Mutations in a helical minibinder against a bacterial methyltransferase domain

The starting design was an 84-residue minibinder that lay with three helices and a C-terminal tail against a largely helical target, a bacterial N6 adenine-specific DNA methyltransferase N-terminal domain-containing protein. All structures and changes in binding described here came from computation rather than experiment.

Target sequence: MVTGTLRGQIDRIWDAFWSGGISNPLEVIEQITYLLFIKRLDELHTLEEVKANRFHQPMERTIFPEGADPRGRAYEDFRWSRFKHMAPAEMYTVVAEHLFPFLRTL

Starting binder sequence: SDKEIKKMKKAKKELEKVKAELKKAIEAKKAGDPKAEKKLKKARKKAKEFIKAVAEMVGVSADEFLKIANIVALPQGLPPLPNQ

The two are predicted to dock like this:
Amino acid sequence: MVTGTLRGQIDRIWDAFWSGGISNPLEVIEQITYLLFIKRLDELHTLEEVKANRFHQPMERTIFPEGADPRGRAYEDFRWSRFKHMAPAEMYTVVAEHLFPFLRTL
Amino acid sequence: SDKEIKKMKKAKKELEKVKAELKKAIEAKKAGDPKAEKKLKKARKKAKEFIKAVAEMVGVSADEFLKIANIVALPQGLPPLPNQ
């Protein structure tokens, strides 16, 4: 089955947001943008890991730091590859309390 | 990879411009500006085109975009978004 085009999906979702009466449209635009960035940042981090392993060198750029953020959440959990599989309630906590503060400092 | 990070930083700057224009349109509506609906329509369209550009830049699929949108929609009190 062919899913709709990306542009068509965005049109439908955008219309649903405005017709549904979003309470904070500036926050919505920001959150969507930052989640799109997370998807790509994880891909870039993965490429750096592969390159470092292949050439037996430390990573030239660490996008997701080791350890935990100031609130105790592992930075590994910020990666799209991990995050996209979380239960919805956990995703909302991670997004609001961890991901967005992290991305604002980039 | 530095090229990709620079693209994201540029997009981050454009995001702030898009937000500022939308904020001005919302404030114009609250203030009773007779052109507020036109300003709001224009700002909403610019925001949509910005989101499309970012989504294409990062290479997200339609299904992945739907998942992102649903994460954002629930705190806003919206029903689950269509998966068509």

The binder's first helix ran along the target's E30, T33, F37 and R40. Its second covered the target's W14 and L36 and formed salt bridges with R7 and D11. Its third set nonpolar side chains against the target's I13, I32, L35 and W80 and reached Y92, while the tail folded over the target's F17.

The first mutant, E64D, came out level with the starting design in the prediction. In the third helix, E64 had formed a salt bridge with the target's K39. The shorter aspartate lost it and rested against the target's W80, suggesting that this ion pair was dispensable.

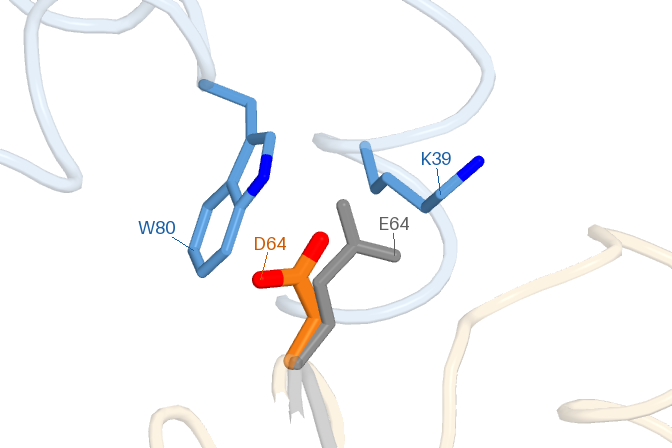
E64D near the target's K39 and W80, with the old side chain gray, the new one orange and target residues blue. The close-ups each come from a single predicted structure, whose polar contacts are dashed; some don't hold up in repeat predictions, and the text doesn't count them.

K48E left computed binding about the same. Reversing this charge in the second helix replaced a salt bridge to the target's D11 with an unfavorable pairing of like charges. Both side chains touched the target's W14, however, and that shared contact may have mattered more.

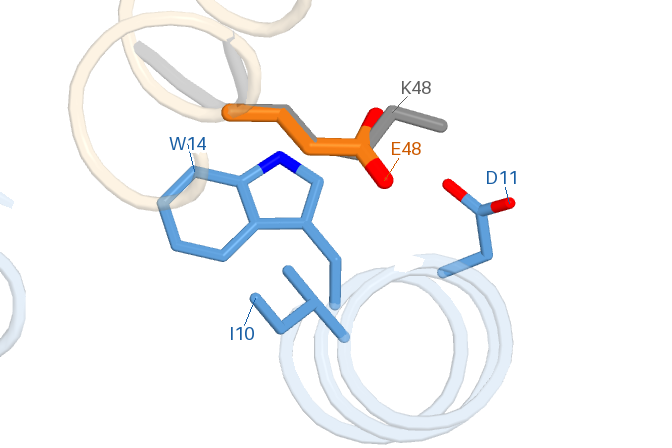
K48E with the target's I10, D11 and W14.

E49K+I51D also finished even in the prediction. Position 49 lost its salt bridge to the target's R7. At position 51, isoleucine had lain against the target's W14 and I32, whereas aspartate met I10, W14 and I29 and hydrogen-bonded to W14. That bond, and a new bridge from the binder's K48 to the target's D15, may have offset the cost of putting a charge among nonpolar groups.

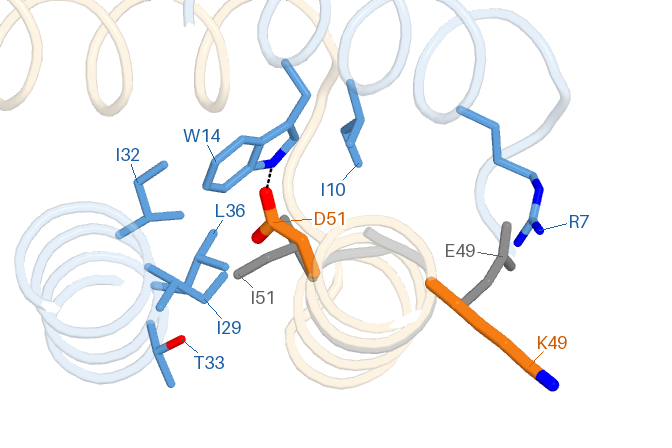
E49K+I51D with target residues including R7, I10, W14, I29 and I32.

With L15E, computed binding scarcely moved. This first-helix leucine had touched the target's I29, E30 and T33. Glutamate gave up I29 and sat near the like-charged E30, but gained a possibly compensating hydrogen bond to T33.

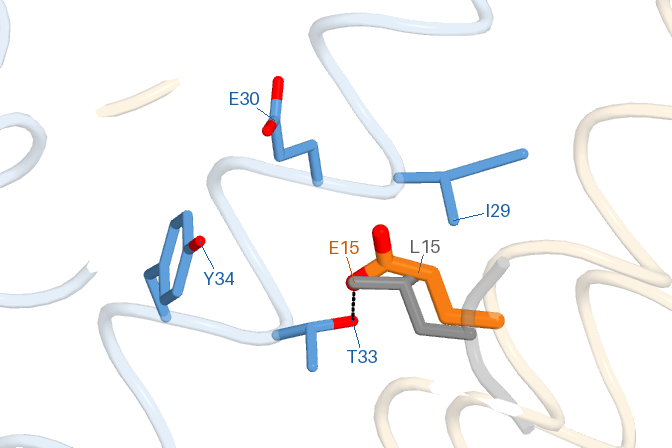
L15E with the target's I29, E30, T33 and Y34.

L74Q came out neither ahead nor behind in the prediction. Late in the third helix, leucine's contact with the target's Y92 gave way to a glutamine contact with its P88. The site appeared to accept a polar side chain.

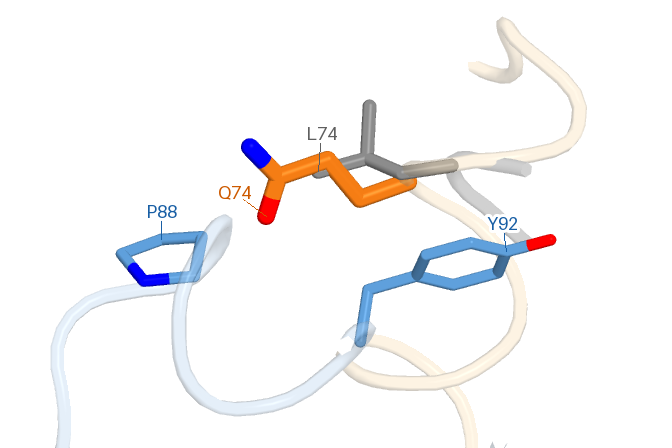
L74Q beside the target's P88 and Y92.

I68Y made no appreciable difference to computed binding. This third-helix isoleucine had sat among the target's I32, L35, L36 and W80. Tyrosine lost I32 but reached K39 and hydrogen-bonded to the L35 backbone, while the binder's F65 lost touch with the target's L36. These gains and losses may have cancelled.

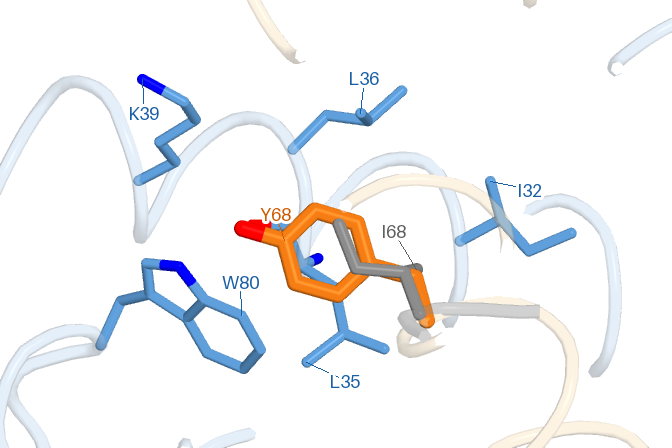
I68Y among the target's I32, L35, L36, K39 and W80.

The prediction for I51L matched that for the starting design. Leucine kept the isoleucine's contacts with the target's W14 and I32 and added I29. With aspartate also tolerated in a double mutant, position 51 seemed undemanding despite its nonpolar surroundings.

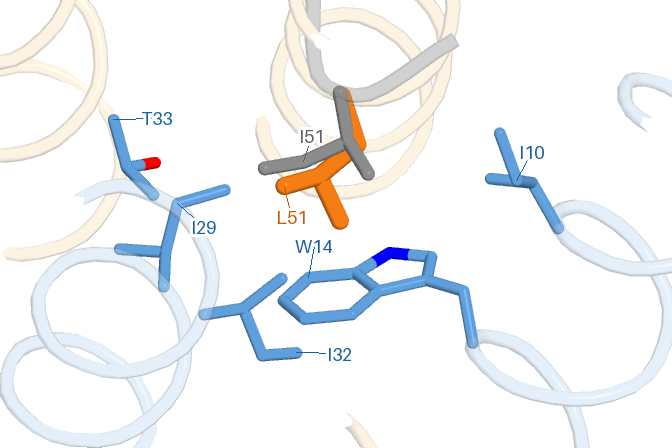
I51L with the target's I10, W14, I29, I32 and T33.

V58T+N83H came out ahead in the prediction and became the best design so far, so both mutations were carried forward. At the end of the second helix, valine had touched the target's L36 and R40, and the similarly shaped but more polar threonine kept only L36. In the tail, asparagine had grazed the target's Q9, and histidine found no lasting partner. The contacts did not explain the gain, and neither mutation was tried alone.

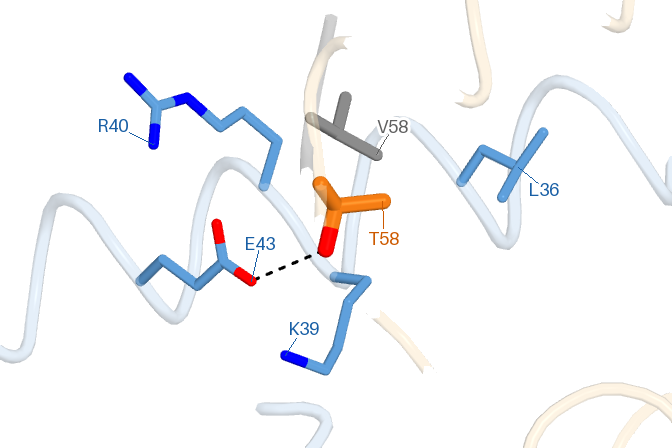
V58T with the target's L36, K39, R40 and E43.

On this new background, A62L+P79E left computed binding essentially unchanged. At the start of the third helix, leucine retained alanine's contact with the target's Q9 and extended to its L6. Tail position 79 stayed clear of the target as either proline or glutamate.

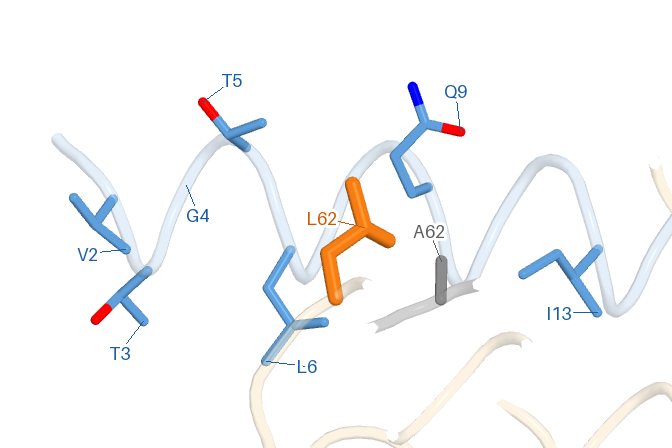
A62L with target residues including T5, L6, Q9 and I13.

P79I likewise ran level with the best design so far in the prediction. Isoleucine engaged the target no more than proline had, consistent with a position outside the interface.

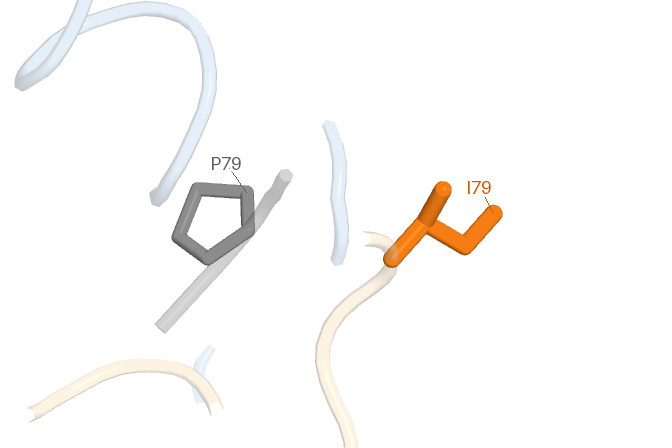
P79I, with the old binder overlaid on the new pose and no target residue near enough to draw.

Computed binding went down with A55I, which was dropped. This second-helix alanine had sat against the target's L36, and isoleucine touched I10 as well. Elsewhere, the binder's R44 lost a backbone hydrogen bond with the target's W14, and the binder's P75 left the target's Y92. The bulky, branched side chain may have disturbed the fit where the helix approached the target closely.

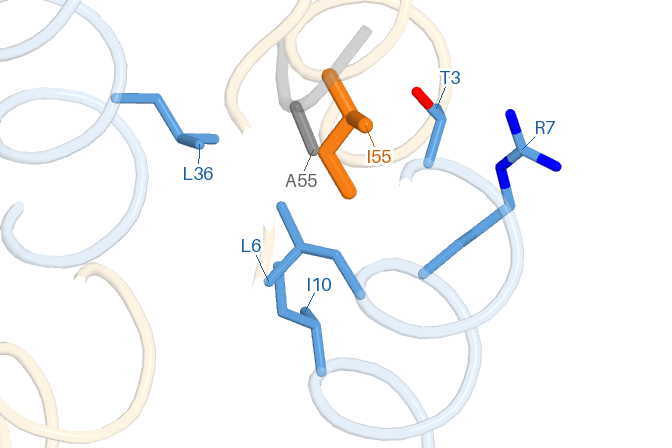
A55I with target residues including L6, R7, I10 and L36.

K48I+V60Q fell behind in the prediction and was not kept. Isoleucine 48 still touched the target's W14 but could not pair with D11. In the loop before the third helix, V60 had nestled among the target's L6, L36 and K39. Glutamine kept K39, but exchanged the nonpolar contacts with L6 and L36 for a hydrogen bond between its backbone and that of L6. Because K48E had lost the same salt bridge harmlessly, V60Q was the likelier cause, although it was not tested separately.

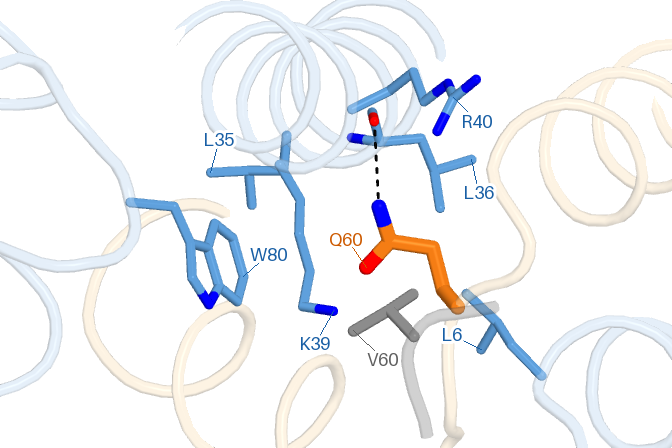
V60Q with target residues including L6, L36, K39 and R40.

A62D+F65I produced no real shift in computed binding. Aspartate 62 stayed against the target's Q9, adding a backbone hydrogen bond there and a contact with T5. In the third helix, F65 had touched the target's I32 and L36, while isoleucine met L6, Q9, I13 and L36. An aromatic ring was apparently not essential in this setting.

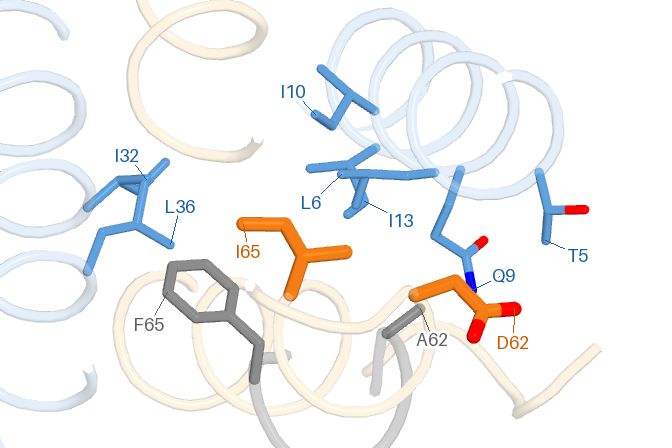
A62D+F65I with target residues including T5, L6, Q9, I13, I32 and L36.

With P75L, computed binding went up, and this mutant became the best design so far, retaining V58T+N83H. Near the end of the third helix, proline had touched only the target's Y92. Leucine kept that contact and reached the target's Q31, V95 and F100, while the binder's A69 gained contact with the target's F17. The longer side chain probably filled a largely hydrophobic recess, and removing proline may also have steadied the helix.

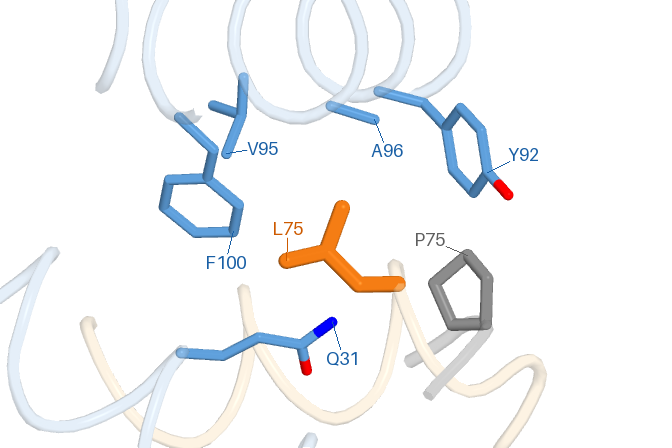
P75L with the target's Q31, Y92, V95, A96 and F100, the old binder overlaid on the new pose.

L74M came out even with this new design in the prediction. Leucine now touched the target's P88, M91 and Y92, and methionine kept M91 and Y92. Like the earlier glutamine, it suggested that position 74 was permissive.

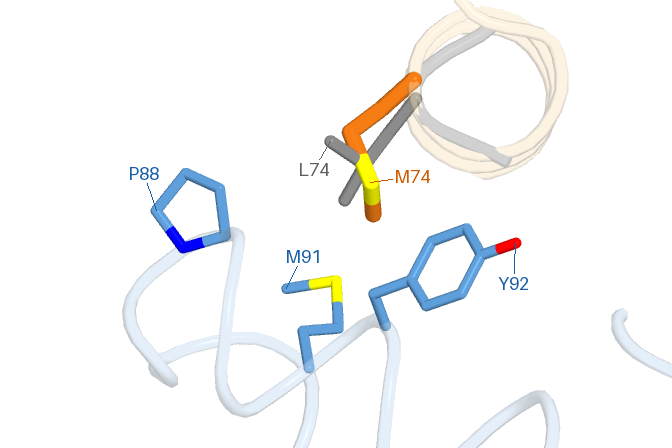
L74M with the target's P88, M91 and Y92.

Computed binding held steady with L81F. This tail leucine had covered the target's I13 and F17, and phenylalanine added A16. The binder's A69 lost the target's F17, however, so the ring may simply have redistributed the nonpolar contact.

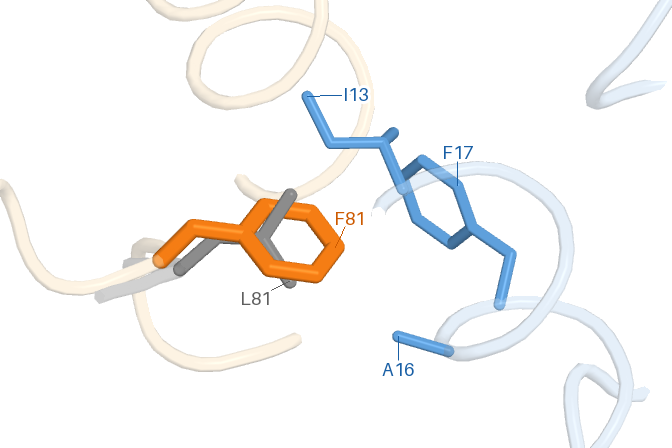
L81F against the target's I13, A16 and F17.

A11P+Q84R neither gained nor lost ground in the prediction. Proline preserved alanine's contact with the target's F37, despite its tendency to distort helices, although the binder's E4 lost its salt bridge to the target's R40. At the tip of the tail, glutamine had brushed the target's Q9 and R12, and arginine only skimmed R12, perhaps too lightly for repulsion to matter.

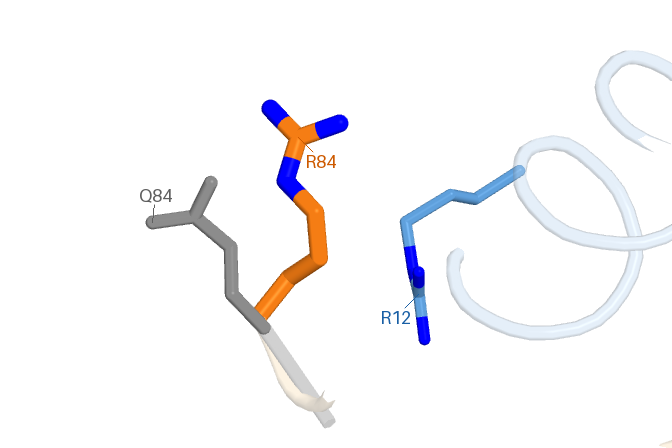
Q84R near the target's R12.

A11L also left computed binding about where it was. Leucine, like alanine and proline, touched only the target's F37, so the extra bulk in the first helix found no new partner.

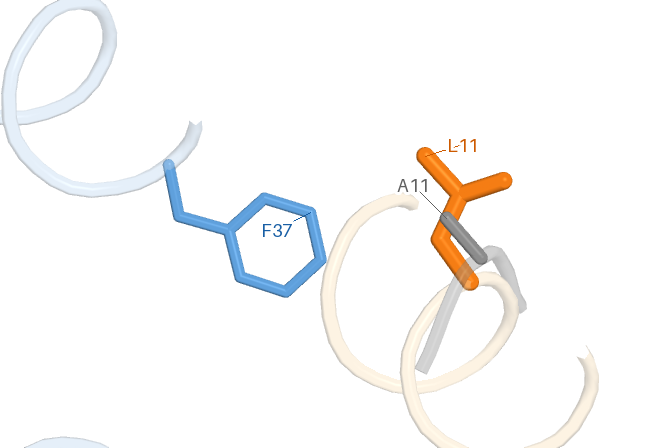
A11L beside the target's F37.

K12M+A69R came out behind in the prediction and was discarded. In the first helix, methionine kept lysine's contacts with the target's Y34 and F37, but lost its hydrogen bonds to the backbone of L103 and R104. Arginine 69 placed a long, charged side chain against the target's nonpolar I13 and F17, and the binder's L81 lost contact with both. Displacement of the tail was a plausible cause, since other mutants had shed K12 hydrogen bonds without penalty, but the two mutations were not separated.

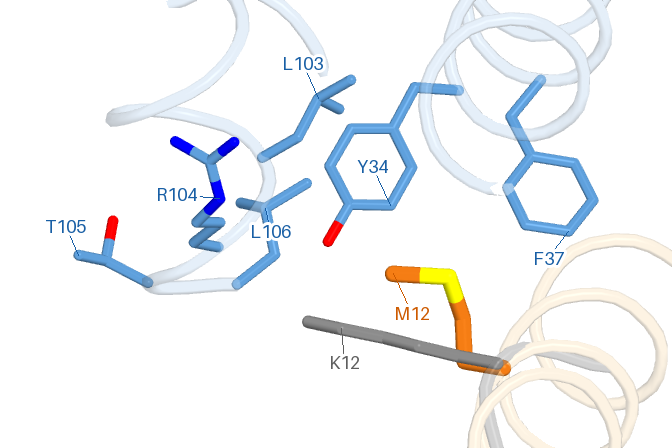
K12M with target residues including Y34, F37, L103 and R104.

The best design overall therefore carried V58T+P75L+N83H and came out far ahead of the starting design in the prediction. In its confidently modelled interface, the binder's T58 touched the target's L36 and R40, and the binder's H83 reached the target's M1.

Final binder sequence: SDKEIKKMKKAKKELEKVKAELKKAIEAKKAGDPKAEKKLKKARKKAKEFIKAVAEMTGVSADEFLKIANIVALLQGLPPLPHQ

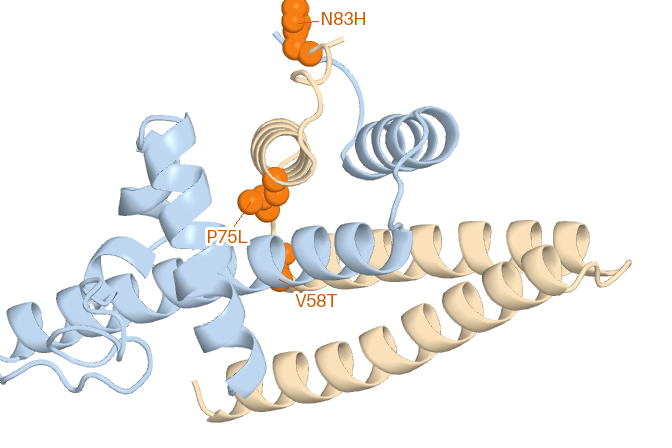
The final complex, with the target pale blue, the binder pale orange and side chains that differ from the start as orange spheres.

Taken together, the predictions favored close nonpolar complementarity. The clearest preference was for leucine over proline at binder position 75, facing the target's Y92, V95 and F100. Threonine 58 and histidine 83 were favored as a pair, for unclear reasons. Binder positions 51, 65, 68 and 81 covered the hydrophobic surface around the target's I13, W14, F17, I32 and L36, and each accepted another large, mostly nonpolar side chain. The binder's M8, V54, I71 and V72 extended this interface, but their preferences were untested. Binder positions 11, 15, 62, 74 and 79 allowed varied chemistry, and the salt bridges from positions 48, 49 and 64 appeared individually expendable.

The predictions argued for keeping a small residue at binder position 55 and avoiding isoleucine there. More tentatively, since the evidence came from double mutants, they favored keeping a nonpolar valine at 60, lysine at 12 and a small, uncharged residue at 69, and avoiding long polar or charged side chains against the target's L36, I13 and F17.